The target is a peptidase inhibitor family I36 protein from Streptomyces.

Target sequence: MSMSTVLRKAGALAVAITAAITLGTSQAQATTAAGTVHGCPSGAFCIYPENAEWNNDVPSHIYWEGMYNLVDQYGHHYLLNNQTDGWVVDICRKYNGVDCPWYMVQGASWSLDLTEINSVVLRPRW

Starting nanobody, numbered sequentially along the chain: QVQLQESGGGLVQAGGSLRLSCAASGSIFYYDQMGWYRQAPGKQREFVAISNSEGAQYAGSVKGRFTISRDNAKNTVYLQMNSLEPEDTAVYYCNVQRKYEEYWGQGTQVTVSA

The two are predicted to dock like this:
């Protein structure tokens, strides 16, 4: 007395799932809330050339977290804090992040005379 | 302690102008940054403008339309809002930023109708 196993394949359920690739929508991903602004990458602080406004969206300097001494930066420049996570930029009169009475919050732009500014510090807000 | 009192909010049609004021009571130090944030319904509070001893900082969405100014003798900051758009509708908060402290006003409603 053999138990015959009835193997029944369900009817052909061959559904080719075609991944519809929608082009042209990825530009609005959440990164555009903190995406590239005036050529300044998301997560960066940028300085633009003297008296050039946004310089056709080309920063002269792009900074990432840390302290940076400024060299040969005179006169008025556009500054953009395009950092994420609420990071700020201290604006310091002396080299090495010393004497920093001002700071730029995330998203701020500023036209500032850099002649007396000698360093910047990219840091968490507190 | 610093207390902040906003005024000048209201209803205005698109393209119109408003001027907000914020008077601070108590001591305001030379390096204190005075400014404005705003919060629309259902959104997070966002930076608008800051005035400090070296000038003014702006959010990209308001630059060229809004102007912040400061009267140090009166410990008062102003926000001149021109070319208002419905998207500028929000509660506007005055803020004083000191190195380790922040002070906030109660807010003033700005409503921009189409």

All structures and outcomes here are computed, with designs judged on their predicted interfaces and nothing measured.

## Trial 1: Y30R/Y31F

Y30R/Y31F, in CDR1, ranks lower than the starting design. Binder Y31 hydrogen bonds to target R93 and rests against P101 and W102; phenylalanine keeps the packing but loses the bond. Position 30 previously made no consistent contact and now brings a positive charge near that same R93. Either the repulsion or the missing bond could be responsible.

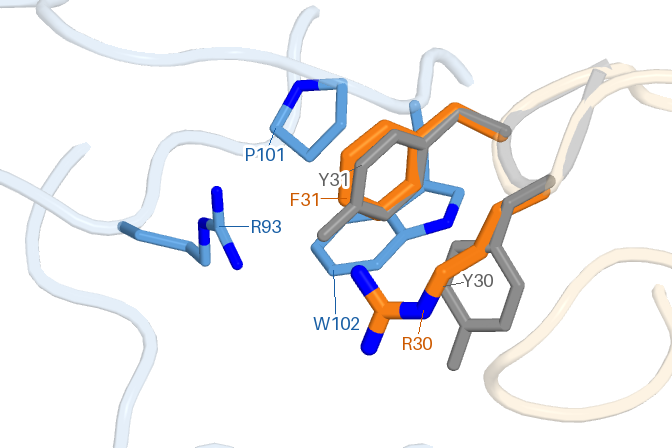
Y30R/Y31F near target R93, P101 and W102, with the old binder laid onto the new pose, old side chains gray, new ones orange and target residues blue. Each close-up shows one of several predicted models, with close polar atoms joined by dashes; a bond that most other predictions lack is treated as absent in the text.

## Trial 2: R98Y

R98Y, in CDR3, comes out far behind the starting design in the prediction. The arginine has no persistent contact with the target, yet with tyrosine the nanobody can no longer be placed reliably. The contacts do not explain this loss.

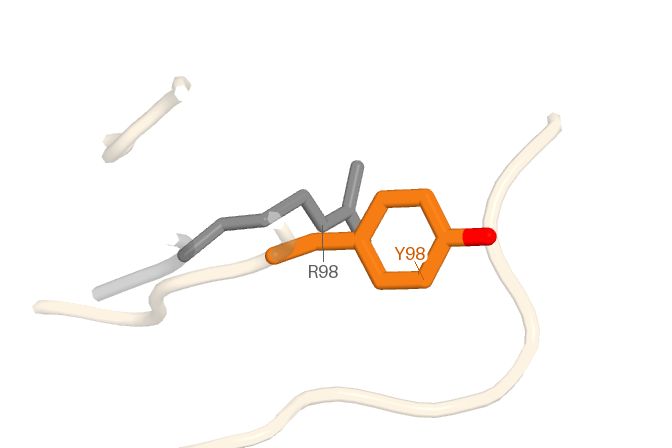
R98Y laid onto the earlier pose, with no target residue close enough to draw.

## Trial 3: R98I/E101V

With R98I/E101V, predicted binding is much weaker than at the start. Of these CDR3 residues, R98 has no regular partner and E101 only grazes target W126, but the variant's binding mode is uncertain. Two branched hydrophobic side chains in place of charged ones may disturb the loop itself.

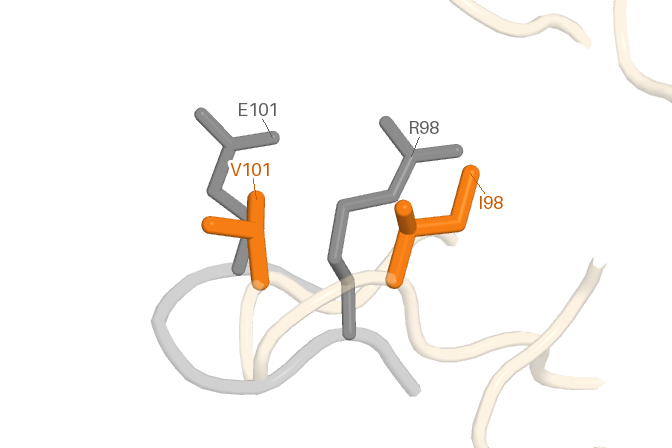
R98I/E101V superposed on the earlier pose, with no target residue in drawing range.

## Trial 4: S53A/E54W

S53A/E54W, in CDR2, is predicted to be very damaging to the starting design. Binder S53 hydrogen bonds to target W102, while E54 lies against W102 and W110. Alanine removes the hydroxyl, and tryptophan may be too large for the space beside those rings. The variant has no dependable placement, and the two effects cannot be separated.

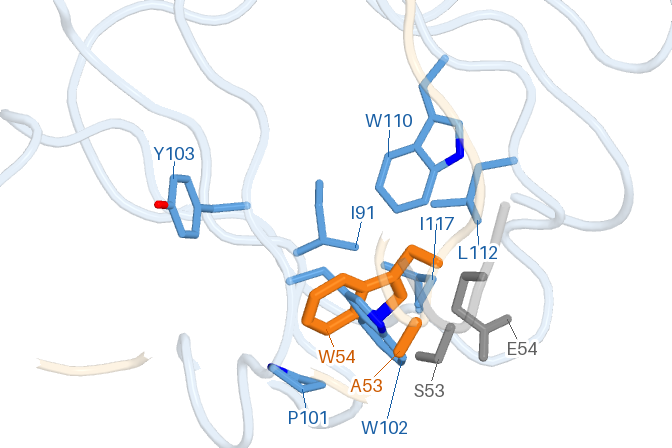
S53A/E54W laid onto the earlier pose, near target W102, W110 and L112.

## Trial 5: Y31V

Y31V is far inferior to the starting design by the score. This CDR1 edit removes both the hydroxyl that bonds to target R93 and the ring that covers P101 and W102, and the complex becomes poorly defined. A short, branched valine probably cannot span that surface.

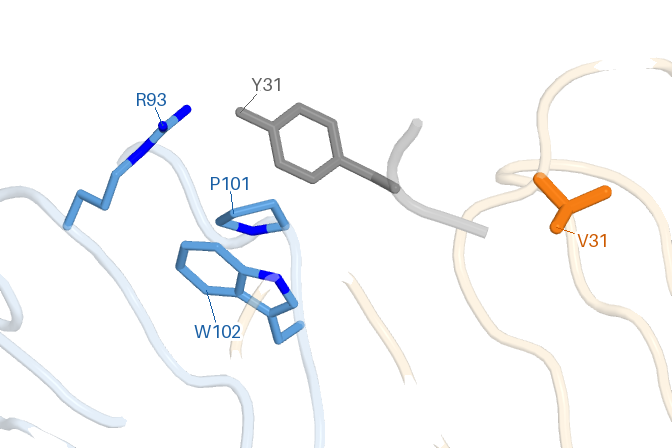
Y31V set onto the earlier pose, beside target R93, P101 and W102.

## Trial 6: E54L

E54L comes out far ahead of the starting design in the prediction and becomes the running best. Leucine keeps this CDR2 position against target W102 and W110 and also reaches L112. These strand residues form a hydrophobic patch, which likely suits leucine better than a carboxylate that must give up water to sit there. Elsewhere, binder Q33 gains packing against target Y103, and binder Q57 gains a hydrogen bond to the backbone of target V105.

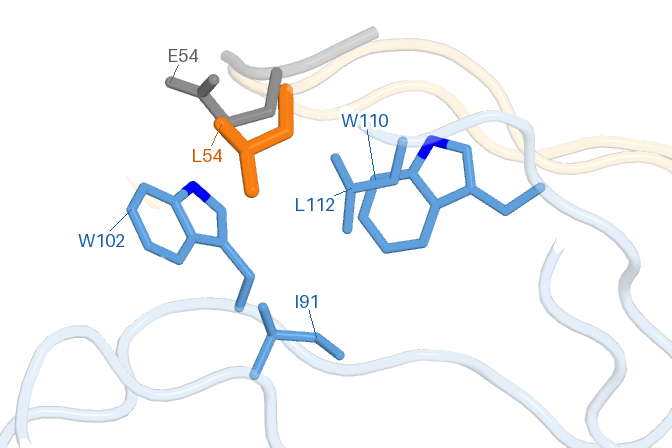
E54L among target I91, W102, W110 and L112.

## Trial 7: A59G/Y100W

A59G/Y100W ranks higher than the E54L design, and both edits are carried forward. In CDR2, position 59 only brushes target G107 before and after. In CDR3, tryptophan lies against target W126 as tyrosine did. The broader ring may cover more surface, or glycine may ease the CDR2 backbone, but the partners are unchanged and neither edit can take the credit alone.

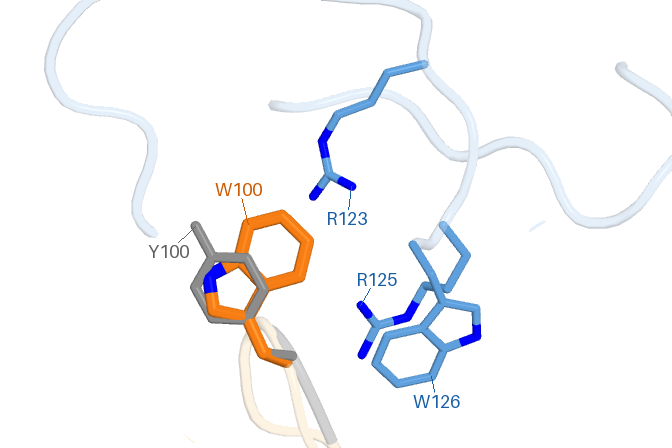
Y100W beside target R123, R125 and W126.

## Trial 8: N52D/Y58R

Predicted binding is much weaker with N52D/Y58R than for the running best. In CDR2, N52 sits against target W102 and W110, and Y58 hydrogen bonds through its backbone to target S109. The variant settles into no reliable pose. Aspartate would put a charge against the two rings, which may be costly, though the arginine could contribute too.

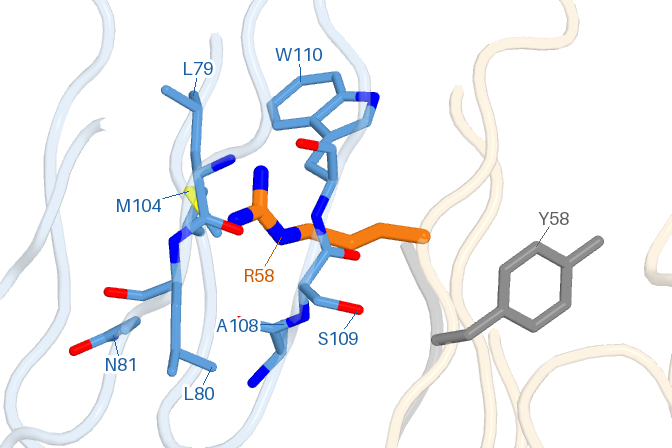
Y58R laid onto the earlier pose, with target residues including A108, S109 and W110.

## Trial 9: Y31M/Y58S

Y31M/Y58S ranks far lower than the running best. The nanobody docks differently: M31 holds none of the tyrosine's contacts with target R93, P101 and W102, while S58 loses the bonds to target S109 and only skims S111 and L112. Serine could make the same backbone bonds in principle, so one or both aromatic rings may help hold the original orientation.

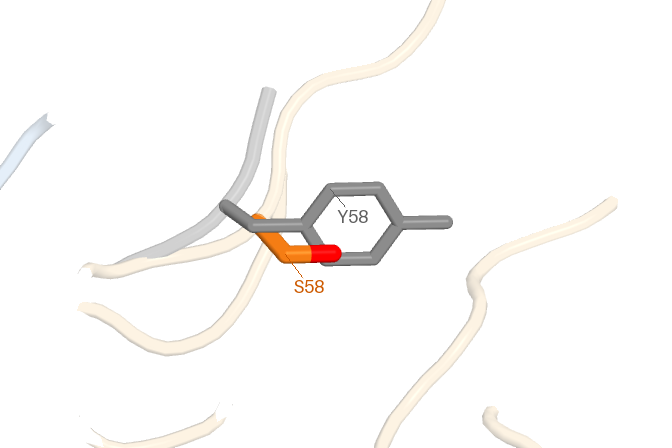
Y58S with the old binder laid onto the new pose and no target residue near enough to draw.

## Trial 10: Q57L

Q57L, in CDR2, is predicted to be severely damaging to the running best. The glutamine hydrogen bonds to the backbone of target Y103 and V105 while fitting against M104, A108 and W110. Leucine cannot make those bonds, and in an altered pose it lies against target W102, W110 and L112. The amide probably fixes the nanobody's register on the target.

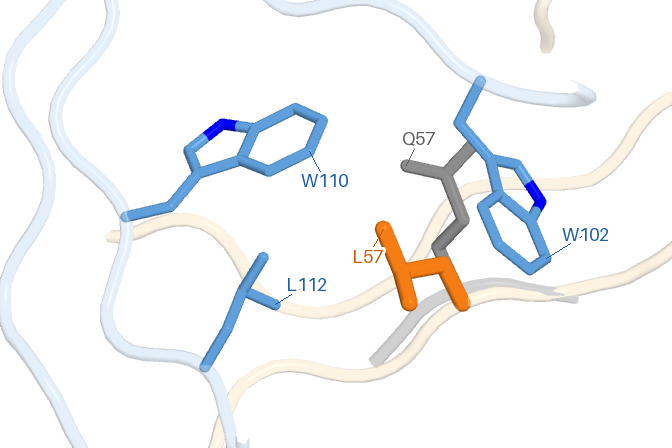
Q57L near target W102, W110 and L112, with the old binder superposed on the new pose.

## Trial 11: N52L

N52L falls far behind the running best in the prediction. Asparagine contacts target W102 and W110, yet the more hydrophobic leucine leaves the docking uncertain. Since aspartate also appeared in a losing pair, this CDR2 position may need a compact, neutral amide, perhaps to shape its own loop.

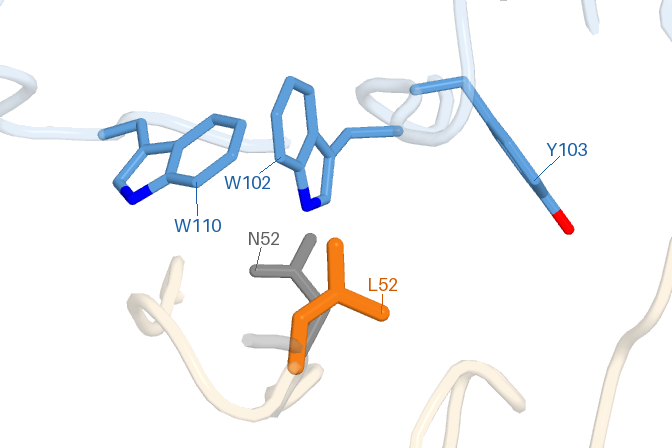
N52L laid onto the earlier pose, beside target W102, Y103 and W110.

## Trial 12: L54F

By the score, L54F is greatly inferior to the running best. Leucine fits against target W102, W110 and L112, whereas phenylalanine yields no trustworthy arrangement. Together with the earlier pair containing tryptophan, this suggests that the patch accepts a medium aliphatic side chain but has little room for a rigid ring.

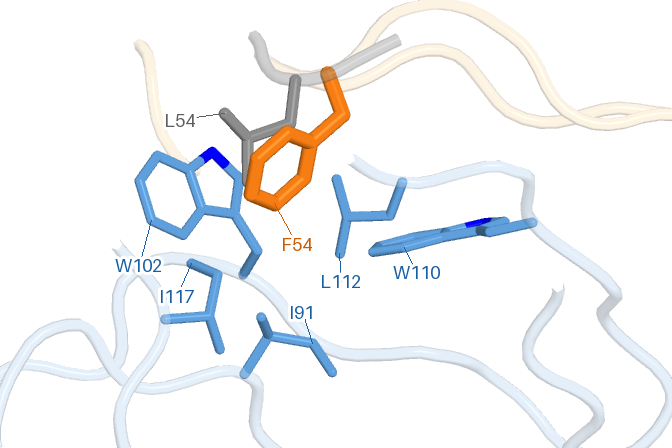
L54F among target I91, W102, W110, L112 and I117.

## Trial 13: Y31I/W100Y

Y31I/W100Y gives much weaker predicted binding than the running best. Isoleucine loses the CDR1 contacts with target R93, P101 and W102, and binder Q33 loses its hydrogen bond to the backbone of target Y103. The restored Y100 still meets target W126. Suspicion falls mainly on isoleucine, which branches like the valine tried earlier, although the reversion may add to the loss.

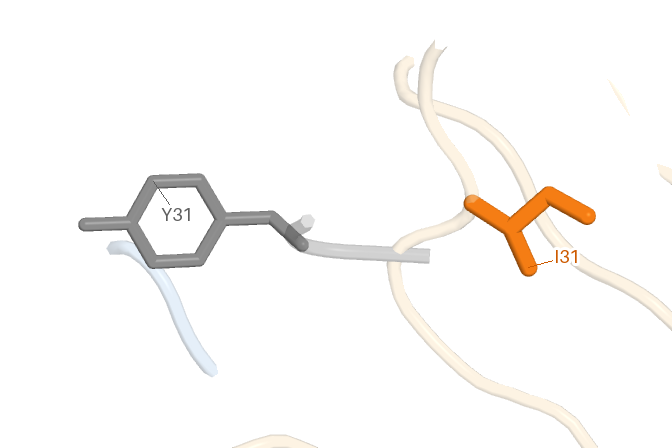
Y31I with the old binder laid onto the new pose and no target residue within drawing distance.

## Trial 14: A56Y/Q57W

A56Y/Q57W ranks far below the running best. In CDR2, the A56 backbone hydrogen bonds to target W110, and Q57 bonds to the main chain of target Y103 and V105. With two large rings here, no clear pose emerges. Crowding and loss of the glutamine amide are both plausible causes.

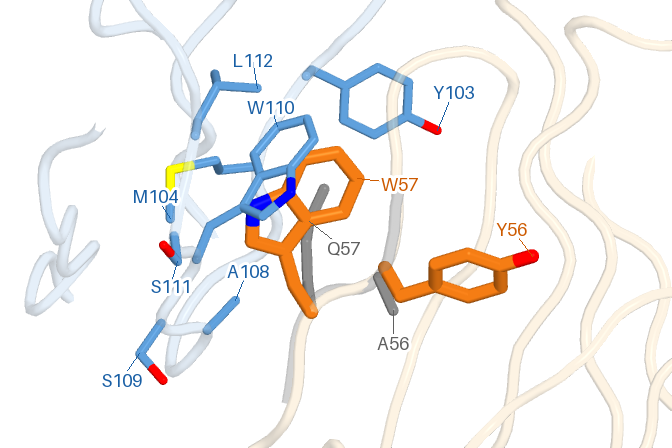
A56Y/Q57W laid onto the earlier pose, near target Y103, M104, A108 and W110.

## Trial 15: G59R/R98Y

The prediction puts G59R/R98Y far behind the running best. G59 in CDR2 has only a glancing contact with target G107, while R98 in CDR3 now hydrogen bonds through its backbone to target Y103 and R125. The variant cannot be positioned with confidence. R98Y was already damaging alone, so this says little about G59R.

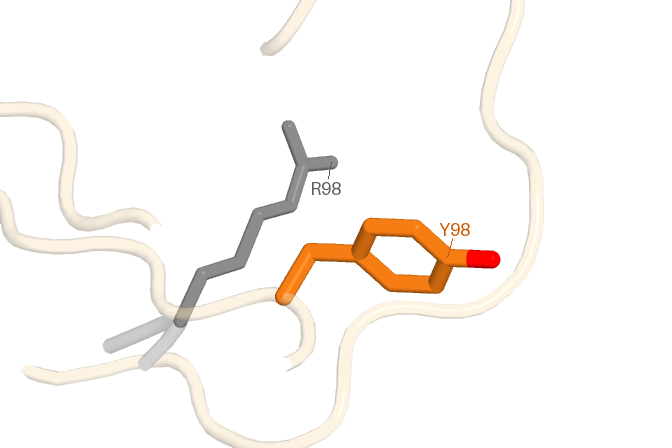
R98Y, with no target residue close enough to show.

## Trial 16: R98I

R98I is predicted to be highly damaging to the running best. The arginine's bonds to target Y103 and R125 use backbone atoms that isoleucine also has, yet the docking becomes unreliable. With tyrosine and isoleucine each losing alone, the arginine side chain may be supporting the shape of CDR3, a role the interface contacts cannot show.

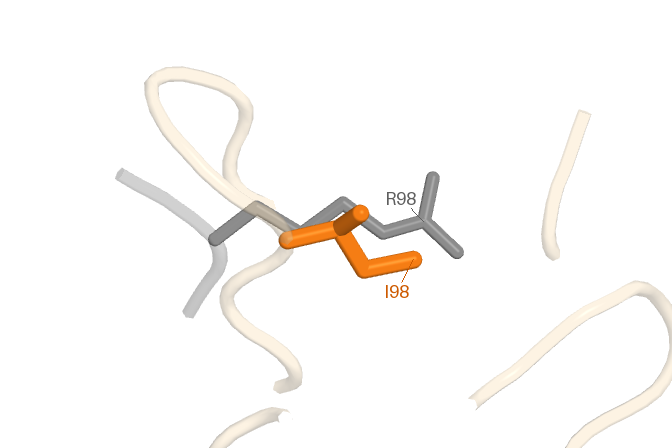
R98I, with no target residue near enough to appear.

## Trial 17: Y31F/Y58W

Y31F/Y58W is superior to the running best by the score, and both edits are kept. In CDR1, F31 gives up the bond to target R93 but stays against P101 and W102, suggesting that the ring matters more than the hydroxyl. In CDR2, W58 keeps the main-chain pairing with target S109, drops the other bond to it, and adds packing against S109 and W110. The backbone of binder E101 also gains a bond to target R125. The larger ring at 58 may drive the gain, but neither edit is tested alone.

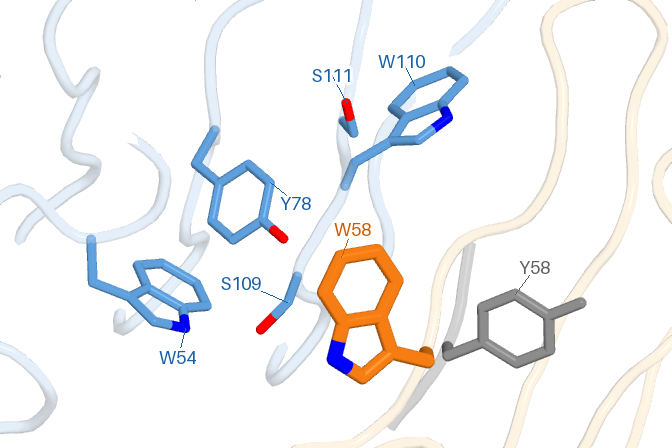
Y58W near target W54, Y78, S109, W110 and S111.

## Trial 18: S53F/E102L

With S53F/E102L, predicted binding is far weaker than for the new running best. S53 in CDR2 hydrogen bonds to target W102. E102 in CDR3, which initially formed a salt bridge with target R125, now leans on W126. The variant's placement is unresolved. Phenylalanine removes a hydroxyl and may crowd the target, but the leucine could also be at fault.

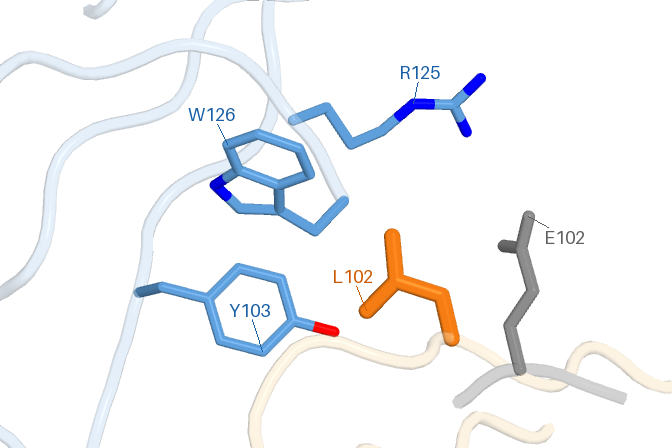
E102L laid onto the earlier pose, near target Y103, R125 and W126.

## The overall best

The best design comes from trial 17 and carries Y31F/E54L/Y58W/A59G/Y100W. It ranks far higher than the start, and its interface is predicted with confidence.

Final sequence: QVQLQESGGGLVQAGGSLRLSCAASGSIFYFDQMGWYRQAPGKQREFVAISNSLGAQWGGSVKGRFTISRDNAKNTVYLQMNSLEPEDTAVYYCNVQRKWEEYWGQGTQVTVSA

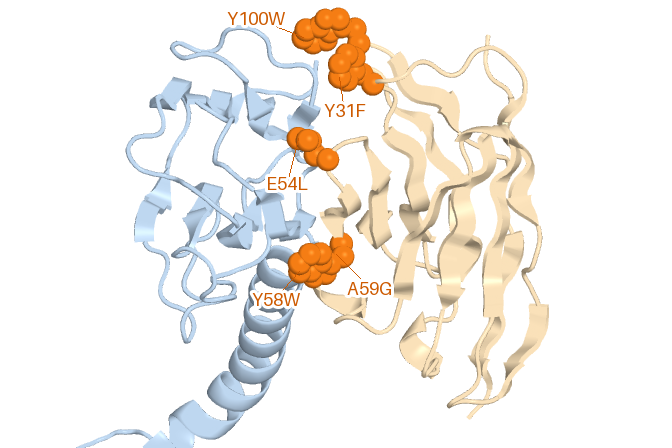
The whole final complex, with the target pale blue, the binder pale orange and side chains that differ from the start as orange spheres.

## What this target wants

The predictions favor a close fit of CDR2 against target W102, W110 and L112. The clearest lesson is a medium aliphatic side chain at binder position 54, where leucine is the only gain isolated by a single edit. Around it, the favored residues stay polar: N52 against the tryptophans, S53 bonding to target W102, and Q57 bonding to the target backbone.

Aromatic rings are favored at binder position 31 against target P101 and W102, at 58 against S109 and W110, and at 100 against R123 and W126, though the evidence for both binder tryptophans comes from paired edits. Arginine is preferred at 98, even though its contacts run through the backbone. Binder Q33 and Q97 meet target Y103, and framework F47 meets V105 and A108, but no alternatives are tested there.

The predictions argue against a ring at 54, leucine at 52 or 57, a non-aromatic residue at 31, and tyrosine or isoleucine at 98. Added hydrophobic surface appears to help only where it fits and leaves the pose and its key hydrogen bonds in place.